Designing a nanobody against the flagellar protein FliS

The target is the flagellar protein FliS from Bacillaceae: MKMQLTNTEVGMLLIHMGIMRKEIKKALKRNYSLSEAKRQLACYDSIIDLLGRVVDDTKKLCDIDFSDEQKEMLASFIYSYTTIIKQEAGREKIDASDILQAFENIAARLEGGRHAYAETI

The starting nanobody, numbered sequentially along its chain: QVQLAESGGGLVQPGGSLRLSCSASGGIDSLLIMGWYRQAPGKQRELVASILIRSSKYTNYADSVKGRFTISRDNVEKRVYLEMNNLKPEDTAVYYCNAFKSGTEYWGQGTQVTVSS

Predicted complex (target, then binder):
């Protein structure tokens, strides 16, 4: 799936996926067989590597071609992570509107091929 | 393979400042994300700040340090810094440099920061 993201969206997605990798690995091990968890984590890491290749401070827009498997993993990550952020922001009275808006905009652009996801986190 | 080295820890009074530094064997330019974590006695290791290496614009901070700490990279010295201002006793911890590349995390050995009167 070809899509455009702003360089800001790429940077935010990259840094937050990097930060959450340990928790994603734990969740995958909890929910999948060893071999499937490894395959899913490899897909997660391939997204990080792809985002790292395209981030560029001199550009406003980044063209990205996600595989179907990458799109599914990315959509699942955004759903799980924004759910957590909303819960924590509500409890702690933290303003998370900028980060939530960015992730929700990305998720909306993924919806063309999206289907109901099982929670993976 | 990649070895991270921290420096700049120490003892400081409340309200004081410190600057932590982290270097990587072979330089930092090949890494994707670097950051700082901290661990106080009896607590879990927690994120303090992160920065993208290929972009100085994208940083992330724990809420407890926003406005007091600044993460940055130096293109000349090839280092990542954590500038810590207005330090509080609750900032007392071992601070660890962290880096990520291609599915692998790297950790430094840690540097002690103690904020005490």

Every structure and every change in binding described here is a computed prediction, not a measurement.

We begin with Ser50Trp, in the nanobody's CDR2, where the serine rests against the target's Ile15 and Ile19. The variant ranks far worse, and the model cannot place it on FliS with confidence. Probably the bulky indole has no room against that helix. The starting sequence remains our working design.

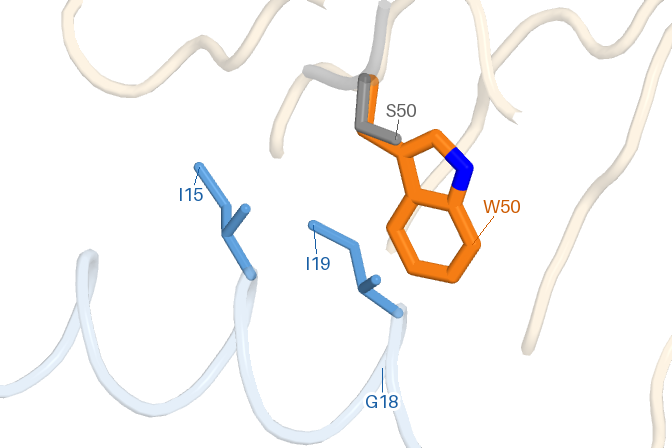
Ser50Trp near Ile15, Gly18 and Ile19 of FliS, with the old side chain gray, the new one orange and target residues blue. Only one of the repeated predictions is pictured each time, with dashes for its possible hydrogen bonds; a bond that most other predictions lack is treated as absent in the text.

Now take Tyr58Val, also in CDR2. The tyrosine lies against the target's Thr8 and Gly11, and hydrogen bonds to Asn7 and the backbone of Asn7 and Thr8. The modelled interface improves, and this becomes the working design. Valine keeps just the Gly11 contact, while the binder's Ser55 picks up a hydrogen bond to Asn7. Perhaps a compact side chain lets the loop settle better, making up for the tyrosine's lost bonds.

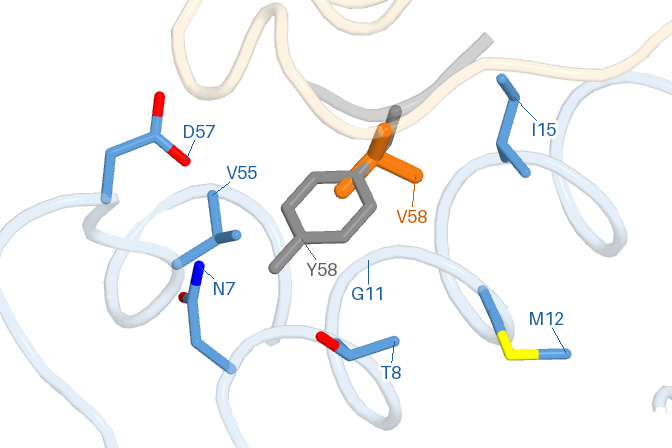
Tyr58Val with FliS residues including Asn7, Thr8 and Gly11.

Ser55Gly removes that serine's side chain, which until now hydrogen bonds to the target's Asn7 and Asp57. Predicted binding is essentially unchanged. Glycine only grazes Asn7 and Val55 of FliS, so those bonds seem to add little overall, as is common where water competes for polar groups. We keep the serine.

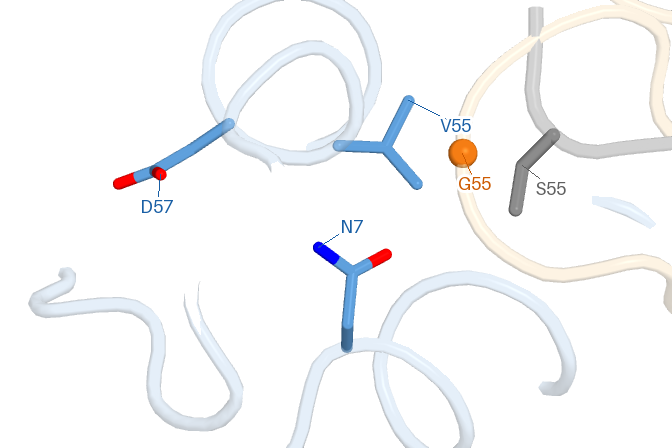
Ser55Gly beside Asn7, Val55 and Asp57 of FliS.

The next variant pairs Ser50Asp with Leu52Ile. Ser50 touches the target's Ile15, and Leu52 covers Gly11, Leu14 and Ile15. By the model, this variant is far less likely to bind, and we drop it. Both new residues keep the same partners, so the contacts alone do not explain the loss. A charge against a hydrophobic surface could be costly, as could isoleucine's different branching, and we cannot separate them.

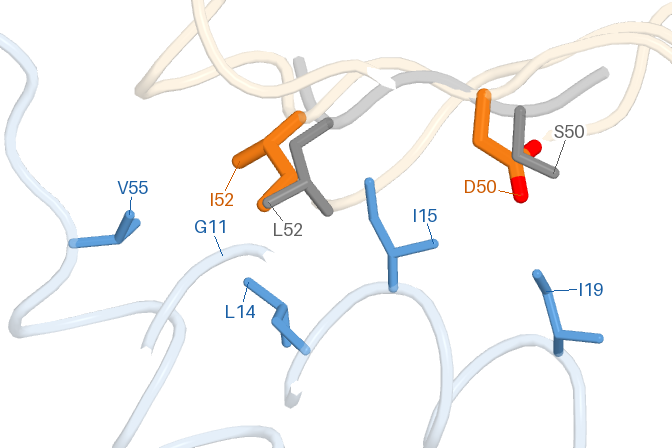
Ser50Asp and Leu52Ile facing Gly11, Leu14, Ile15 and Ile19 of FliS.

Ser50Lys puts a positive charge in place of the same serine beside the target's Ile15. The modelled interface deteriorates, so serine stays. Lysine reaches Ile19 as well as Ile15, but the binder's Ser55 loses its bond to Asn7. Taking the variants at position 50 together, I infer that the site prefers something small and uncharged.

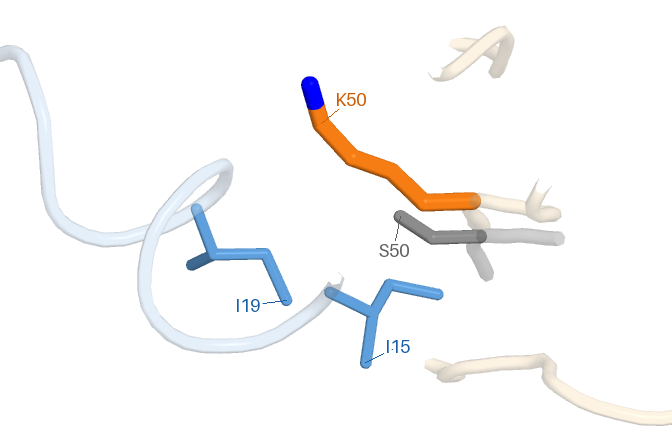
Ser50Lys beside Ile15 and Ile19 of FliS.

Leu32Pro, Val58Gly and Phe100Gly come together, one in each CDR. On the target, Leu32 contacts Leu14 and Gly52, Val58 contacts Gly11, and Phe100 contacts Arg21 and Ile48. Predicted binding is far weaker, with no reliable placement, and we discard the variant. Stripping away so much hydrophobic surface is a likely cause, though proline and glycine may also disturb the loops.

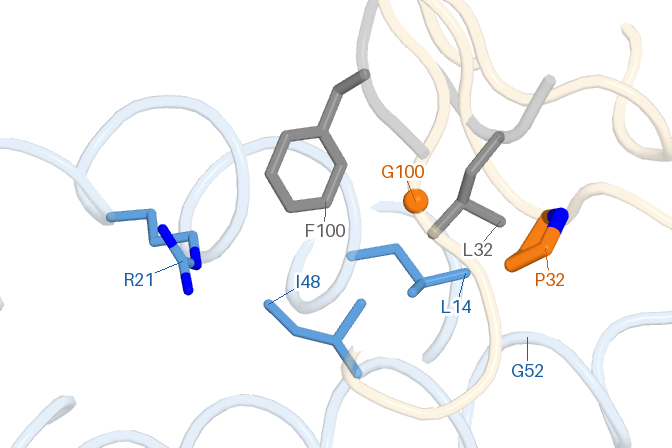
Leu32Pro and Phe100Gly with Leu14, Arg21, Ile48 and Gly52 of FliS.

Thr104Lys changes a CDR3 residue that has no lasting contact with FliS. The ranking holds about level. Lysine finds no steady partner either, presumably because it faces solvent, and the working design stands.

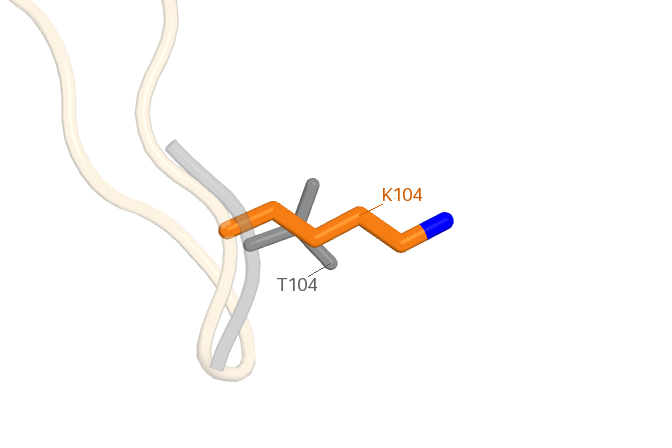
Thr104Lys, with no target residue close enough to draw.

Consider Ser56Pro with Gly103Ser. Both original residues hydrogen bond through their backbones, Ser56 to the target's Asp57 and Gly103 to its Arg21. This variant ranks better, and we carry both mutations forward. Those bonds actually fade: Pro56 just brushes Asp57, and Ser103 brushes Arg21 and Asp45. Meanwhile, the binder's Asn60 gains contact with Ile15 and Phe100 with Gly18, although Leu32 leaves Leu14. Stiffer loops might explain the gain, but neither mutation can claim it alone.

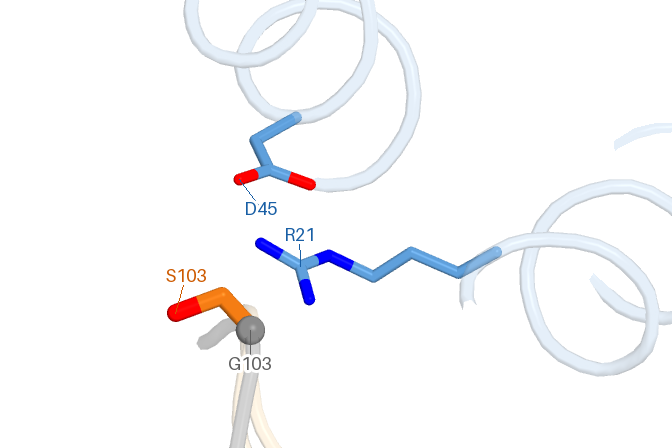
Gly103Ser near Arg21 and Asp45 of FliS.

Leu52Tyr, Arg54Ser and Thr59Glu all fall in CDR2. Leu52 sits on the target's Gly11, Leu14 and Ile15, Arg54 hydrogen bonds to the backbone of its Gly52, and Thr59 skims Ile15. The variant ranks far worse and is set aside, with no convincing bound arrangement. Tyrosine may crowd the helix, serine may be too short to reach Gly52, and glutamate brings charge near a nonpolar patch; any of these could contribute.

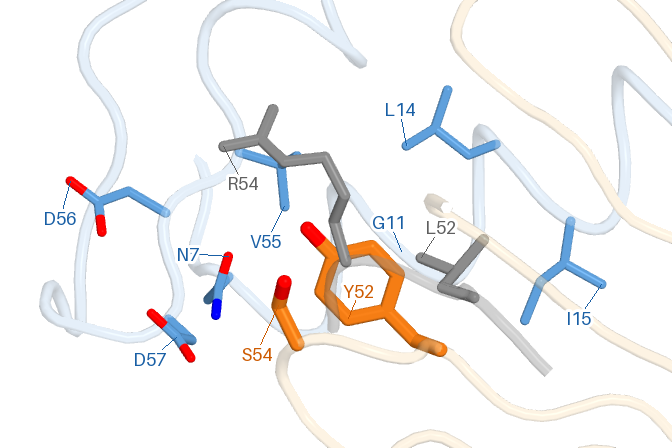
Leu52Tyr and Arg54Ser with FliS residues including Gly11, Leu14, Ile15 and Val55.

We turn to Ile33Thr with Arg54Lys. Ile33, in CDR1, lies against the target's Leu14 and Ile15, while Arg54 holds the backbone of its Gly52. Predicted binding is weaker, so we keep the working design. Thr33 retains only Ile15, and Lys54 leans on Val55 without the Gly52 bond. Elsewhere some contacts form, but Ser50 loses Ile15, and Phe100 loses Arg21 and Ile48. A smaller, more polar residue at position 33 may let the nanobody shift on the hydrophobic patch.

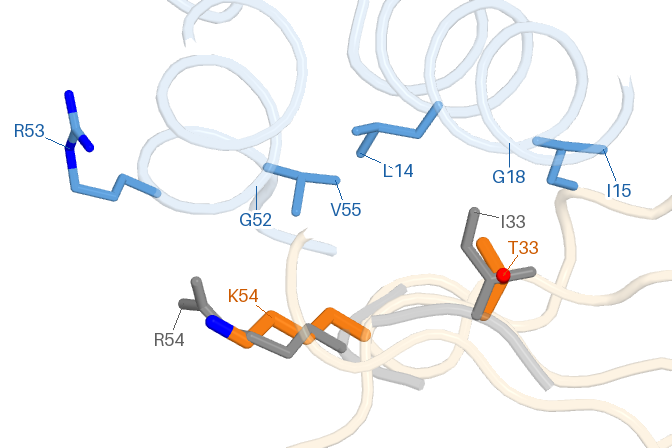
Ile33Thr and Arg54Lys with FliS residues including Leu14, Ile15, Gly52 and Val55.

Arg54Lys appears again, now with Leu31Ile and Lys57Arg. Leu31 has no steady partner, Arg54 bonds to the target's Gly52 backbone, and Lys57 touches the target's Asp57 and bonds to it through the backbone. The modelled interface improves, giving us a new working design with all three mutations. Here Lys54 keeps the Gly52 bond and adds contact with Val55. Ile31 and Arg57 make no lasting contact, though the binder's Ser55 now rests against Asp57. The source of the gain is unclear, but lysine can evidently work at position 54, which casts more suspicion on Ile33Thr in the previous variant.

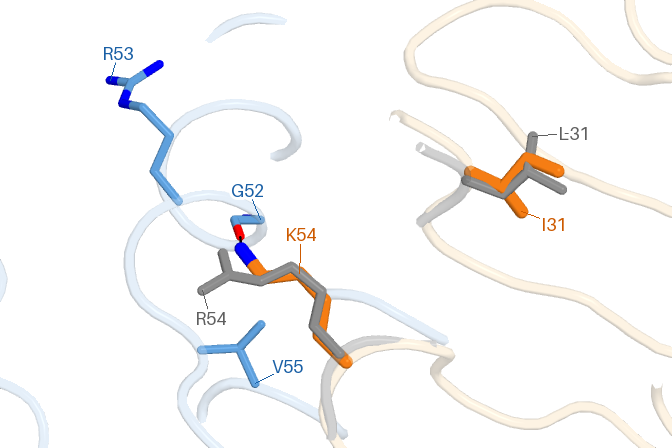
Leu31Ile and Arg54Lys with Gly52, Arg53 and Val55 of FliS.

Next come Ser50Tyr, Leu52Phe and Thr59Ser. All three original residues meet the target's Ile15, Thr59 only faintly, and Leu52 also covers Gly11 and Leu14. The model rates this variant far less likely to bind and finds no dependable position for it, so we leave it behind. The rings probably overfill the space against the helix, in keeping with the earlier aromatic substitutions at 50 and 52.

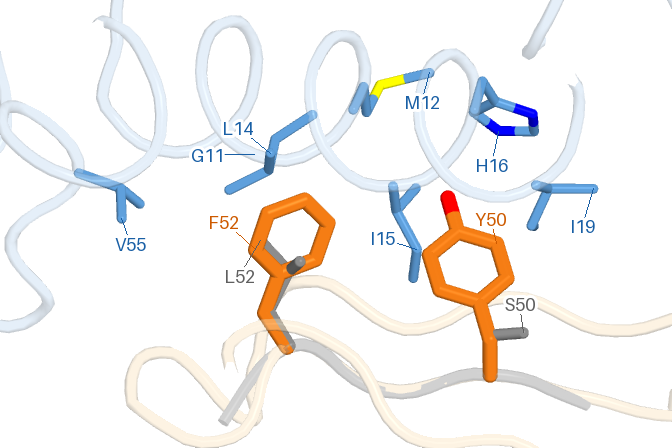
Ser50Tyr and Leu52Phe laid onto the earlier design's pose, near FliS residues including Gly11, Leu14, Ile15 and Ile19.

Ser30Asn, Ser102Asp and Thr104Lys form another variant. Of the original residues, only Ser102 has a steady partner, hydrogen bonding to the target's Asp49. Predicted binding stays about the same, and we adopt none of them. The new residues have no stable contacts, and Asp102 is probably repelled by Asp49. The neighboring Ser103, however, gains a bond to the target's Asp45 and contact with Arg21, which may compensate.

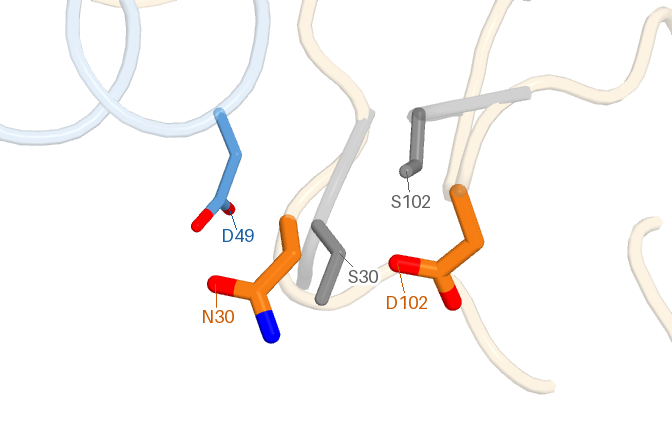
Ser30Asn and Ser102Asp, with Asp49 of FliS.

Now we combine Ser55Asn, Pro56Arg and Phe100Tyr. Ser55 bonds to the target's Asn7 and touches Asp57, Pro56 grazes Asp57, and Phe100 lies among Gly18, Arg21 and Ile48. The result ranks worse and is not kept. Arg56 and Tyr100 have the same partners as before, but Asn55 loses the Asn7 bond, and Ser102 loses Asp49. Since glycine at 55 was tolerated, the missing Asn7 bond seems an insufficient explanation. Losing proline's rigidity or burying tyrosine's hydroxyl may matter more.

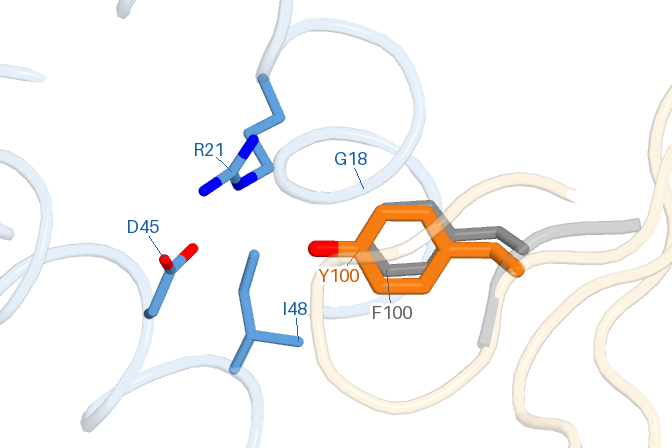
Phe100Tyr among Gly18, Arg21, Asp45 and Ile48 of FliS.

Glu105Asp shortens a CDR3 side chain that forms a salt bridge with the target's Lys22. The ranking hardly moves, and glutamate stays. Aspartate makes no steady contact, suggesting that this bridge contributes little.

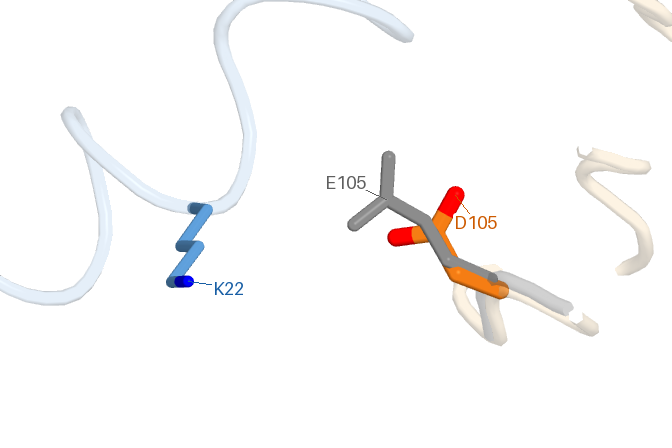
Glu105Asp near Lys22 of FliS.

We return to Thr104Lys alone on the current working design, where the threonine still lacks a stable partner. The modelled interface is neither better nor worse. Lysine again fails to engage FliS, so we retain threonine.

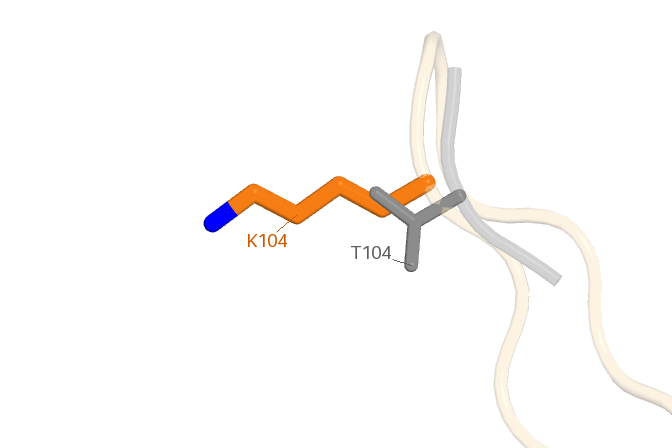
Thr104Lys, with no FliS residue near enough to be shown.

The best design overall therefore carries Leu31Ile, Arg54Lys, Ser56Pro, Lys57Arg, Tyr58Val and Gly103Ser. It ranks far better than the start, and the model is confident about its interface.

Its sequence is: QVQLAESGGGLVQPGGSLRLSCSASGGIDSILIMGWYRQAPGKQRELVASILIKSPRVTNYADSVKGRFTISRDNVEKRVYLEMNNLKPEDTAVYYCNAFKSSTEYWGQGTQVTVSS

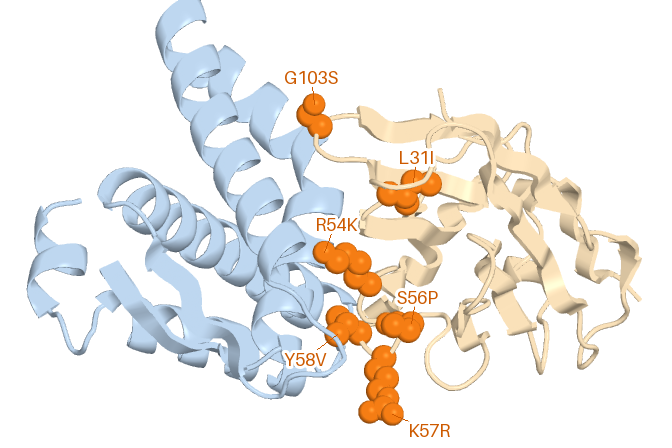
The final complex, with FliS pale blue, the nanobody pale orange and side chains that differ from the start as orange spheres.

So what does FliS want from a binder? The predictions favor closely fitted, mostly hydrophobic side chains along the helix bearing Gly11, Leu14, Ile15 and Ile19. On the nanobody, that means a small, neutral serine at 50 and a compact valine at 58. They also favor keeping Ile33 and Leu52 on that helix and Phe100 against the target's Gly18, Arg21 and Ile48, although these were only changed alongside other residues. A long, basic side chain at 54 can reach the target's Gly52 backbone, and Pro56 with Ser103 is favored as a pair.

The polar contacts from binder positions 55, 102 and 105 appear dispensable, and lysine at 104 brings no predicted benefit. What the predictions warn against is bulk or charge at 50 and, less certainly, aromatic rings at 52 and the loss of hydrophobic side chains that cover the helices.